# A Nanobody Against a Head-Tail Connector Protein

The target is the head-tail connector protein from Bacillaceae, possibly one domain of it.

Target sequence: MKDDLLTLCKRQLRFEIDESDQDEDLNFLIESTKEELIKSGVEDDESKMYKRLVVLMVQKAYEGEETPKNLDKSIQALILKLKSW

Starting nanobody, the first reference: QVQLVESGGGSVQAGGSLRLSCAASGVTGRIVYMGWFRQAPGKQREFVAAIIIRFGGPYYADSVKGRFTITRDNAKNTMYLQMDSLKPEDTAVYYCNAFVSLRGKRGKTYWGQGTQVTVSS

This is the structural model for those sequences.
């Protein structure tokens, strides 16, 4: 079964899955990311590709300027593939 | 130690304006986001507005969109909430918060002590 976004974000950030003391902050980042993606023309289609995009953007917000450069390229590629034009 | 200090609260009549400030000091990590929440007597704390640093854009609760404006002074780790067209239902204690991530460690949320905003009809 597919994991939810909170679980996927915890794995990407290397948190322990059963640790919950940052859940409210992570959920806030997830929901804010979805809102940002709507502004970019990307709506939640529940696909694995969309979930991957959200996870990478949450990682970008969380890790700040220490984000690997290839992360930005992956985000841009996913945005282009998911846009409805 | 991270400390958040709110200021700018007070009493105004409906239709008036207030500007809240939140100054962050002692930050040794990276601020991921800063935000404002409010709590009216007998009610749950509710989200008002936030800035996610890497995204740049502000986020607002529906109840305040078009009336409140959140901004940040990048140089001073200070956040502002301009509250216009105030209504009696905006009466609450306003808290700022900051979610700070530390290199190699879990993040942590810090809260200010709150500032009272009272809007009379």
């Amino acid at each position: 079964m597919k994991d939810d976004l909170l679980t996927l974000c915890k794995r990407q950030l290397r948190f322990e899955i059963d640790e919950s003391d940052q859940d409210e902050d992570l959920n806030f980042l997830i929901e804010s990311t979805k809102e940002e993606l709507i502004k970019s023309g990307v709506e939640d289609d529940e696909s694995k590709m969309y979930k991957r995009l959200v996870v990478l953007m949450v990682q970008k917000a969380y890790e700040g300027e220490e984000t690997p450069k290839n992360l930005d390229k992956s985000i841009q590629a996913l945005i282009l593939k998911l846009k409805s034009w | 130690q991270v400390q958040l200090v709110e200021s700018g609260g007070g009493s105004v009549q409906a239709g008036g304006s207030l500007r809240l400030s939140c100054a962050a000091s002692g930050v040794t990590g990276r601020i991921v986001y800063m935000g404002w929440f409010r709590q009216a007597p007998g009610k749950q704390r509710e989200f008002v507005a936030a800035i996610i640093i890497r995204f740049g854009g502000p986020y607002y609760a529906d109840s305040v969109k078009g009336r409140f404006t959140i901004t940040r002074d990048n140089a001073k780790n200070t956040m502002y909430l301009q509250m216009d067209s105030l209504k009696p239902e905006d009466t609450a204690v306003y808290y700022c918060n900051a979610f700070v991530s530390l290199r190699g460690k879990r993040g942590k949320t810090y809260w200010g002590q709150g500032t009272q905003v009272t809007v009379s009809s």

Every structure and every outcome described here is computed; none comes from a binding experiment. Residues are numbered sequentially along each chain shown.

## CDR3 beside Gln22, Asp25 and Tyr62

The first variant is Phe99Pro + Ser101Thr + Thr109Ile, all in CDR3 of the binder. In the reference, Phe99 lies against target residues Gln22, Asp25 and Tyr62. Ser101 touches Tyr62 and hydrogen-bonds to its backbone, while Thr109 hydrogen-bonds to Asp25. Computed binding goes down by a wide margin, and the reference stands. The model gives the three new residues no dependable position, so their contacts cannot be read. Proline lacks phenylalanine's aromatic ring and isoleucine cannot replace threonine's side-chain hydrogen bond, which may contribute, but the three effects cannot be separated.

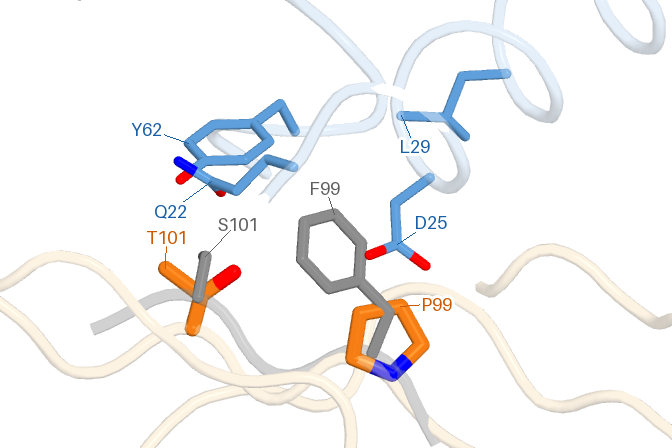
Phe99Pro and Ser101Thr laid onto the earlier design's pose near target residues Gln22, Asp25, Leu29 and Tyr62, with old side chains gray, new ones orange and the target's blue. Dashes in these pictures mark polar contacts in a single prediction; the description keeps to bonds found in a majority of the models.

## CDR1 and CDR2 around Tyr62 and Ala61

The next variant is Arg30Tyr + Ile52Val. Arg30, in CDR1, touches the target's Glu63 and Gly64 and hydrogen-bonds to the backbone of Tyr62 and Glu63. Ile52, in CDR2, rests on Phe28 and Leu29. This is a better predicted binder, and both replacements enter the reference. Tyr30 keeps Glu63 and Gly64 but loses the hydrogen bonds; Val52 keeps both its neighbors. Elsewhere, the binder's Arg54 gains a hydrogen bond to Thr67, Thr109 now touches Asp25, and Arg106 loses a salt bridge with Asp21. These contacts do not clearly explain the gain.

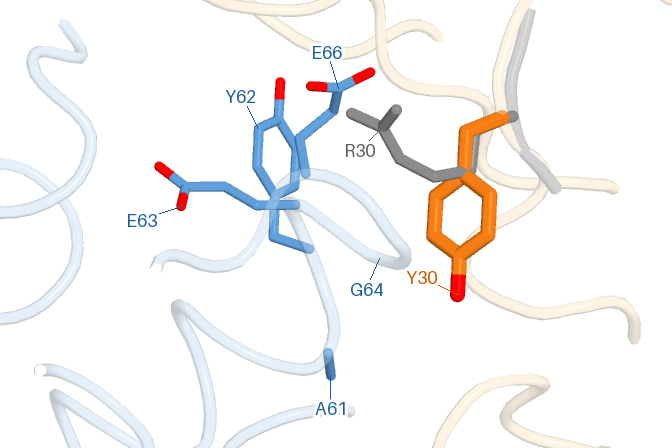
Arg30Tyr near target residues Ala61, Tyr62, Glu63, Gly64 and Glu66.

Gly107Arg follows, in CDR3. Gly107 has no side chain, but its backbone hydrogen-bonds to the target's Tyr62. Computed binding hardly moves, and the reference is unchanged. Arg107 reaches Phe15, Gln22 and Tyr62 and forms a salt bridge with Glu19. In exchange, Ser101 and Lys105 of the binder lose their hydrogen bonds to Tyr62. The new contacts and the lost ones may roughly cancel.

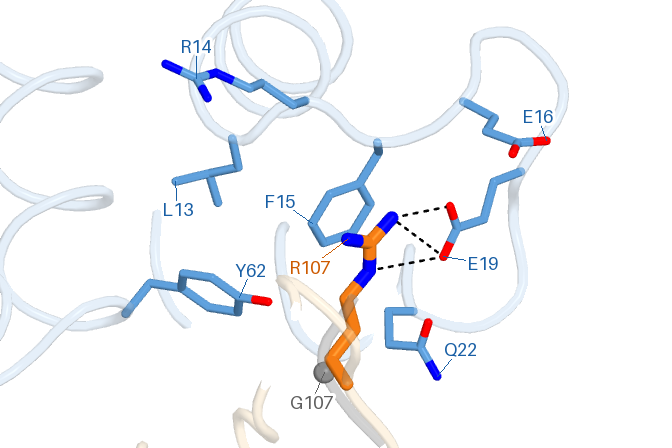
Gly107Arg near target residues Leu13, Arg14, Phe15, Glu16, Glu19, Gln22 and Tyr62.

Phe55Trp changes CDR2. Phe55 sits among the target's Thr33, Glu36, Met57 and Ala61. With this replacement computed binding goes up, and Trp55 joins the reference. It holds Glu36, Met57 and Ala61 and adds Lys60, though it leaves Thr33; nearby, Arg54 loses its contacts with Gly64 and Thr67. The larger aromatic surface of tryptophan is a likely reason for the gain.

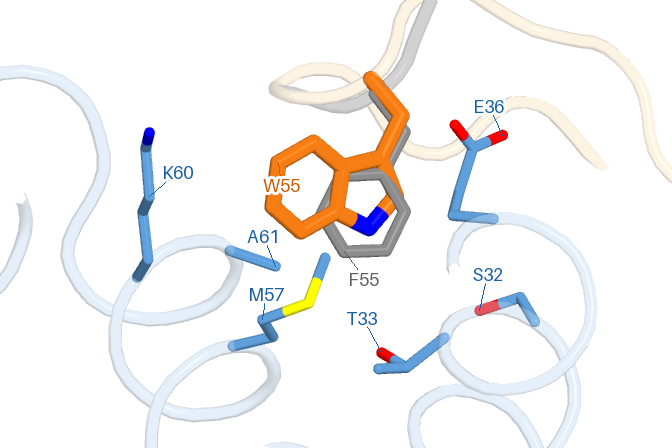
Phe55Trp near target residues Ser32, Thr33, Glu36, Met57, Lys60 and Ala61.

Arg54Tyr + Gly107Leu pairs CDR2 with CDR3. Arg54 touches Lys60 and Ala61, with its positive charge close to that of Lys60. The backbone of Gly107 hydrogen-bonds to Gln22 and Tyr62. The variant is a much poorer predicted binder, so the reference holds. Neither new side chain has a trustworthy modelled position, and nothing here shows which replacement does the harm.

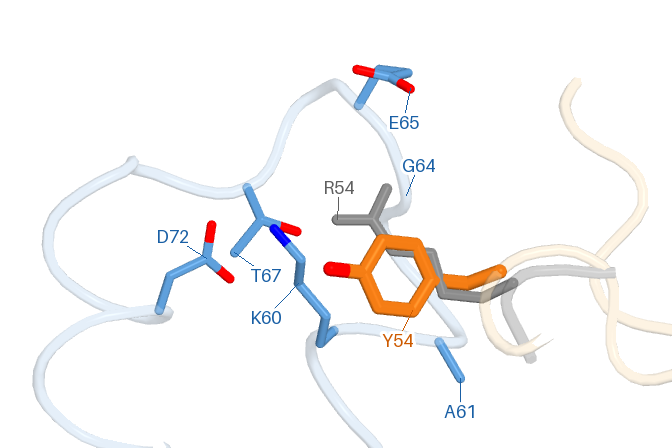
Arg54Tyr near target residues Lys60, Ala61, Gly64, Glu65, Thr67 and Asp72.

## CDR3 between Glu19 and Glu66

Ser101Lys is tried alone. Ser101 touches the target's Tyr62 and hydrogen-bonds to its backbone. Computed binding goes down, and serine stays. Lys101 still touches Tyr62 and forms a salt bridge with Glu66, while Tyr30 gains hydrogen bonds to the backbone of Tyr62, Glu63 and Gly64. Against this, Tyr59 leaves Phe28, Phe99 leaves Leu29, and Lys105 loses its backbone hydrogen bond to Tyr62. The added charge pair probably does not repay these losses.

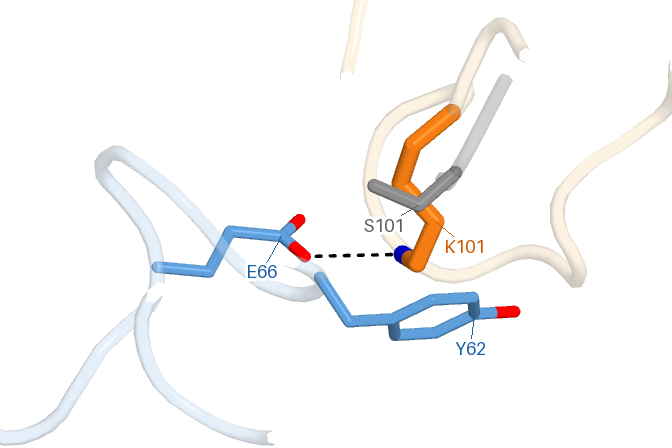
Ser101Lys near target residues Tyr62 and Glu66.

Phe99Tyr + Arg106Gly comes next. Phe99 lies against Gln22, Asp25, Leu29 and Tyr62; Arg106 touches Phe15 and Glu19 and forms a salt bridge with Glu19. The pair makes a poorer predicted binder and is not kept. Tyr99 retains all four neighbors and adds a hydrogen bond to Gln22. Gly106 has only a backbone hydrogen bond to Tyr62. Losing arginine's positive charge opposite Glu19 is a plausible cause, although the effect of Tyr99 is not isolated.

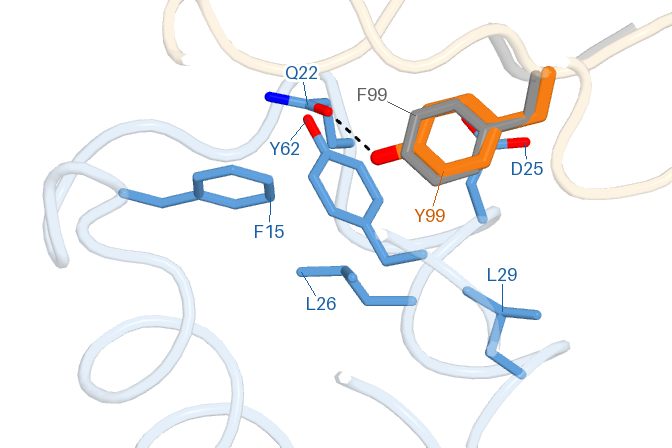
Phe99Tyr near target residues Phe15, Gln22, Asp25, Leu26, Leu29 and Tyr62.

Trp55Thr + Arg106Lys again joins CDR2 and CDR3. Trp55 covers Glu36, Met57, Lys60 and Ala61, and Arg106 pairs with Glu19 beside Phe15. Computed binding falls steeply, leaving the reference as it was. Thr55 touches only Lys60 and Ala61. Lys106 keeps Phe15 and Glu19, adds Gln22 and forms a second salt bridge, with Asp21. The contacts therefore point toward threonine's smaller, non-aromatic side chain as the problem, but the two replacements are not tested apart.

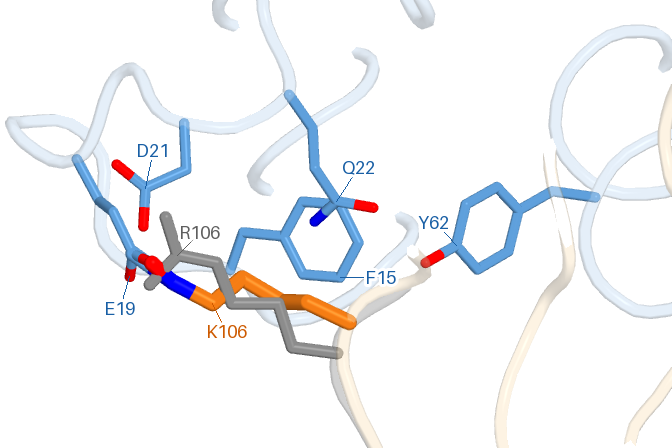
Arg106Lys near target residues Phe15, Glu19, Asp21, Gln22 and Tyr62.

## The three loops across Phe28 and Glu36

Tyr30Phe + Val52Leu + Phe99Tyr touches every CDR. Tyr30 rests on Tyr62, Glu63 and Gly64; Val52 on Phe28 and Leu29; Phe99 on Gln22, Asp25, Leu29 and Tyr62. The result is a far poorer predicted binder, and none of the three is adopted. Phe30 loses Tyr62, Leu52 adds Ser32, and Tyr99 gains a hydrogen bond to Gln22 but loses Leu29. Tyr59 also leaves Phe28. These modest shifts do not account for so large a drop.

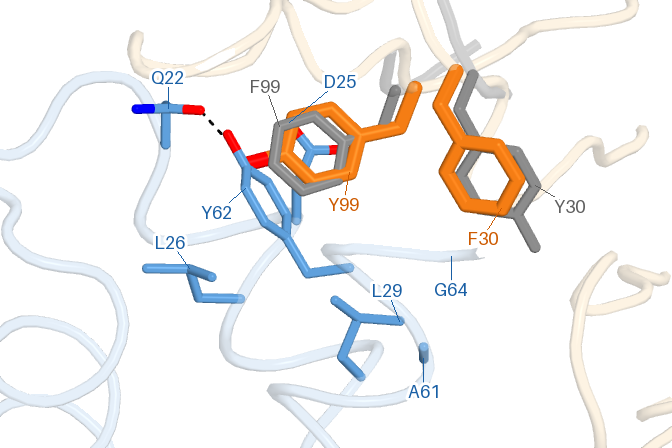
Tyr30Phe and Phe99Tyr near target residues Gln22, Asp25, Leu26, Leu29, Ala61, Tyr62 and Gly64.

Trp55Thr + Tyr59His lies wholly in CDR2. Trp55 has the contacts already described; Tyr59 touches Phe28, Ser32, Glu35 and Glu36 and hydrogen-bonds to Glu36. Computed binding goes down, and the reference remains. Thr55 again keeps only Lys60 and Ala61. His59 touches Ser32 and Glu36, with its hydrogen bond now to Glu35, and no longer meets Phe28. Both new side chains are smaller, so reduced coverage is the likely reason.

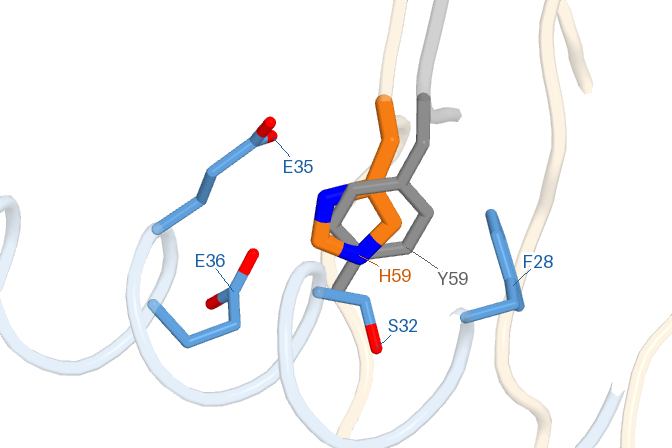
Tyr59His near target residues Phe28, Ser32, Glu35 and Glu36.

Val32Pro + Tyr33Val + Tyr59Arg spans CDR1 and CDR2. Val32 touches Leu29 and Tyr62; Tyr33 touches Asp25 and Phe28 and hydrogen-bonds to Asp25; Tyr59 is as before. This variant is a poorer predicted binder and is set aside. Pro32 keeps only Tyr62, Val33 exchanges Asp25 for Leu29, and Arg59 touches only Glu31. Losing tyrosine's broad contact at position 59 may matter most, but the three replacements are not separated.

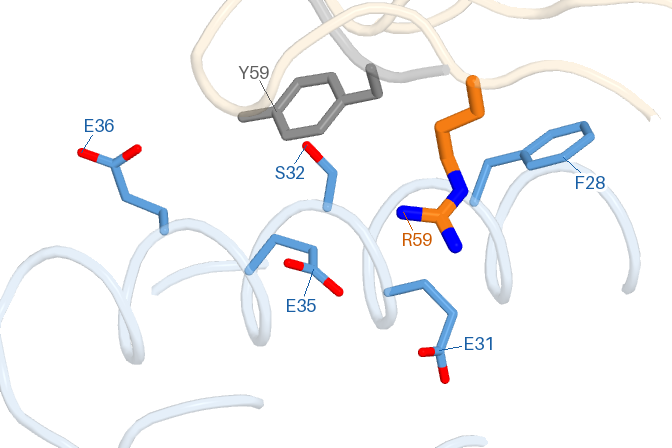
Tyr59Arg near target residues Phe28, Glu31, Ser32, Glu35 and Glu36.

Tyr33Ile + Ala50Tyr changes two neighbors of Phe28. Tyr33 also hydrogen-bonds to Asp25, whereas the small Ala50, in CDR2, touches Phe28 alone. Computed binding stays about level, and the reference does not change. Ile33 loses the hydrogen bond but adds Leu29; Tyr50 keeps Phe28 and hydrogen-bonds to its backbone. Val52 and Tyr59 both leave Phe28, so gains and losses may offset each other.

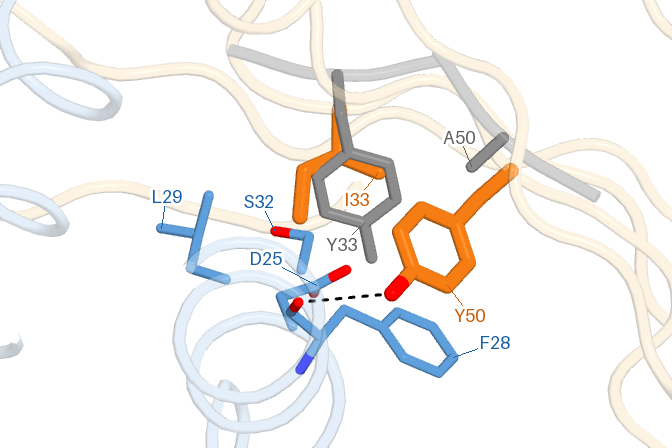
Tyr33Ile and Ala50Tyr near target residues Asp25, Phe28, Leu29 and Ser32.

Arg54Tyr + Tyr59Lys returns to CDR2. Arg54 lies on Lys60 and Ala61, and Tyr59 on Phe28, Ser32, Glu35 and Glu36. Computed binding goes down, and neither replacement is carried forward. Tyr54 keeps both of arginine's neighbors without the like charge. Lys59 forms a salt bridge with Glu35 and still touches Phe28, but loses Ser32 and Glu36. That one charge pair probably does not make up for tyrosine's wider contact.

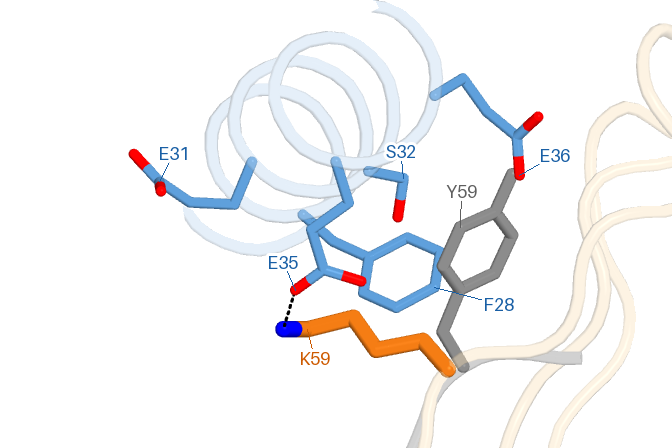
Tyr59Lys near target residues Phe28, Glu31, Ser32, Glu35 and Glu36.

## Positions 101 and 107, then all three loops

Gly107Arg is now tested in the reference carrying Trp55. The glycine's backbone hydrogen-bonds to Gln22 and Tyr62. Computed binding is again about the same, and glycine stays. Arg107 touches Phe15, Gln22 and Tyr62 and pairs with Glu19. Ser101 and Lys105 lose their hydrogen bonds to Tyr62, and Lys105 comes close to the like-charged Arg14, so a trade-off remains the likely reading.

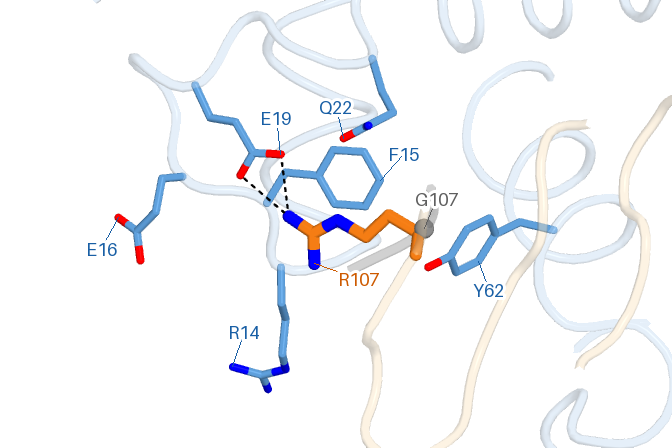
Gly107Arg near target residues Arg14, Phe15, Glu16, Glu19, Gln22 and Tyr62.

Ser101Lys + Gly107Arg combines two replacements already seen singly. Ser101 and Gly107 start with their familiar hydrogen bonds to Tyr62, and Gly107 with another to Gln22. Computed binding goes up, and both enter the reference. Lys101 touches Tyr62 and Glu63, hydrogen-bonds to the backbone of Glu63 and forms a salt bridge with Glu66. Arg107 touches Phe15 and Gln22, this time without the Glu19 salt bridge. The benefit belongs to the pair; the contacts do not show why it exceeds either replacement alone.

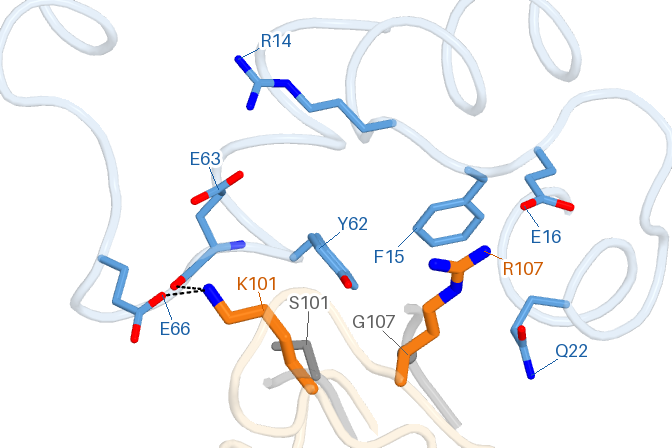
Ser101Lys and Gly107Arg near target residues Arg14, Phe15, Glu16, Gln22, Tyr62, Glu63 and Glu66.

Tyr33Ser + Arg54Ala + Lys101Asn involves all three loops. Tyr33 meets Asp25 and Phe28, Arg54 meets Lys60 and Ala61, and Lys101 has the contacts just described. The variant is a better predicted binder, and all three replacements are kept. Ser33 touches only Phe28, and Ala54 only Ala61. Asn101 gives up the salt bridge but touches Tyr62 and hydrogen-bonds to its backbone. Arg103 gains a hydrogen bond to the backbone of Glu63, and Tyr30 regains Tyr62. Asn101's small polar side chain may help by restoring the link that Ser101 once made, though the three contributions are not separated.

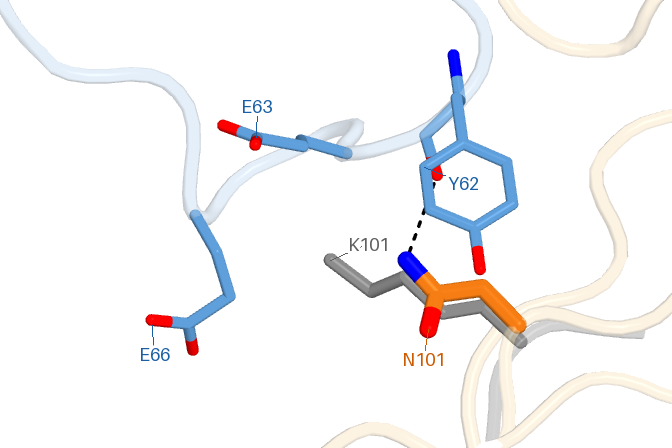
Lys101Asn near target residues Tyr62, Glu63 and Glu66.

This last variant is the best overall, with computed binding far above that of the starting design.

Final nanobody: QVQLVESGGGSVQAGGSLRLSCAASGVTGYIVSMGWFRQAPGKQREFVAAIVIAWGGPYYADSVKGRFTITRDNAKNTMYLQMDSLKPEDTAVYYCNAFVNLRGKRRKTYWGQGTQVTVSS

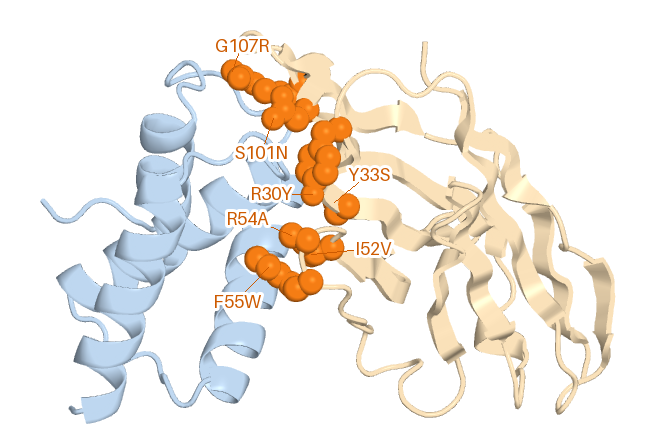
The whole final complex, with the target pale blue, the binder pale orange and the side chains that differ from the start shown as orange spheres.

## What this target wants from a binder

The predictions favor a broad aromatic side chain at position 55, over Glu36, Met57 and Ala61. Tryptophan improves on phenylalanine by itself, while threonine appears only in variants that fall. At position 59 they favor tyrosine, which meets Phe28, Ser32 and Glu35 and hydrogen-bonds to Glu36. Histidine, arginine and lysine all accompany losses there, though never alone.

Phenylalanine at 99 is best kept among Gln22, Asp25, Leu29 and Tyr62: proline and tyrosine occur only in weaker variants, always with other changes. Position 101 suits a small polar side chain that can reach the backbone of Tyr62, as serine and asparagine do. Threonine there belongs to a failed group, and lysine helps only alongside Arg107. Arginine at 107 is neutral alone but useful in that pairing, and in the final model it forms a salt bridge with Glu19.

Other positions call for more caution. Tyrosine at 30 and valine at 52 arrive together in a gain, while phenylalanine and leucine there share a large loss. Position 33 seems tolerant, since serine is accepted and isoleucine is level, so the hydrogen bond to Asp25 looks dispensable. Alanine suits position 54 in the final combination, whereas tyrosine appears there only in losing ones.

Above all, the predictions advise against giving up aromatic coverage at 55 or 59, or trusting a new salt bridge to pay for lost contacts.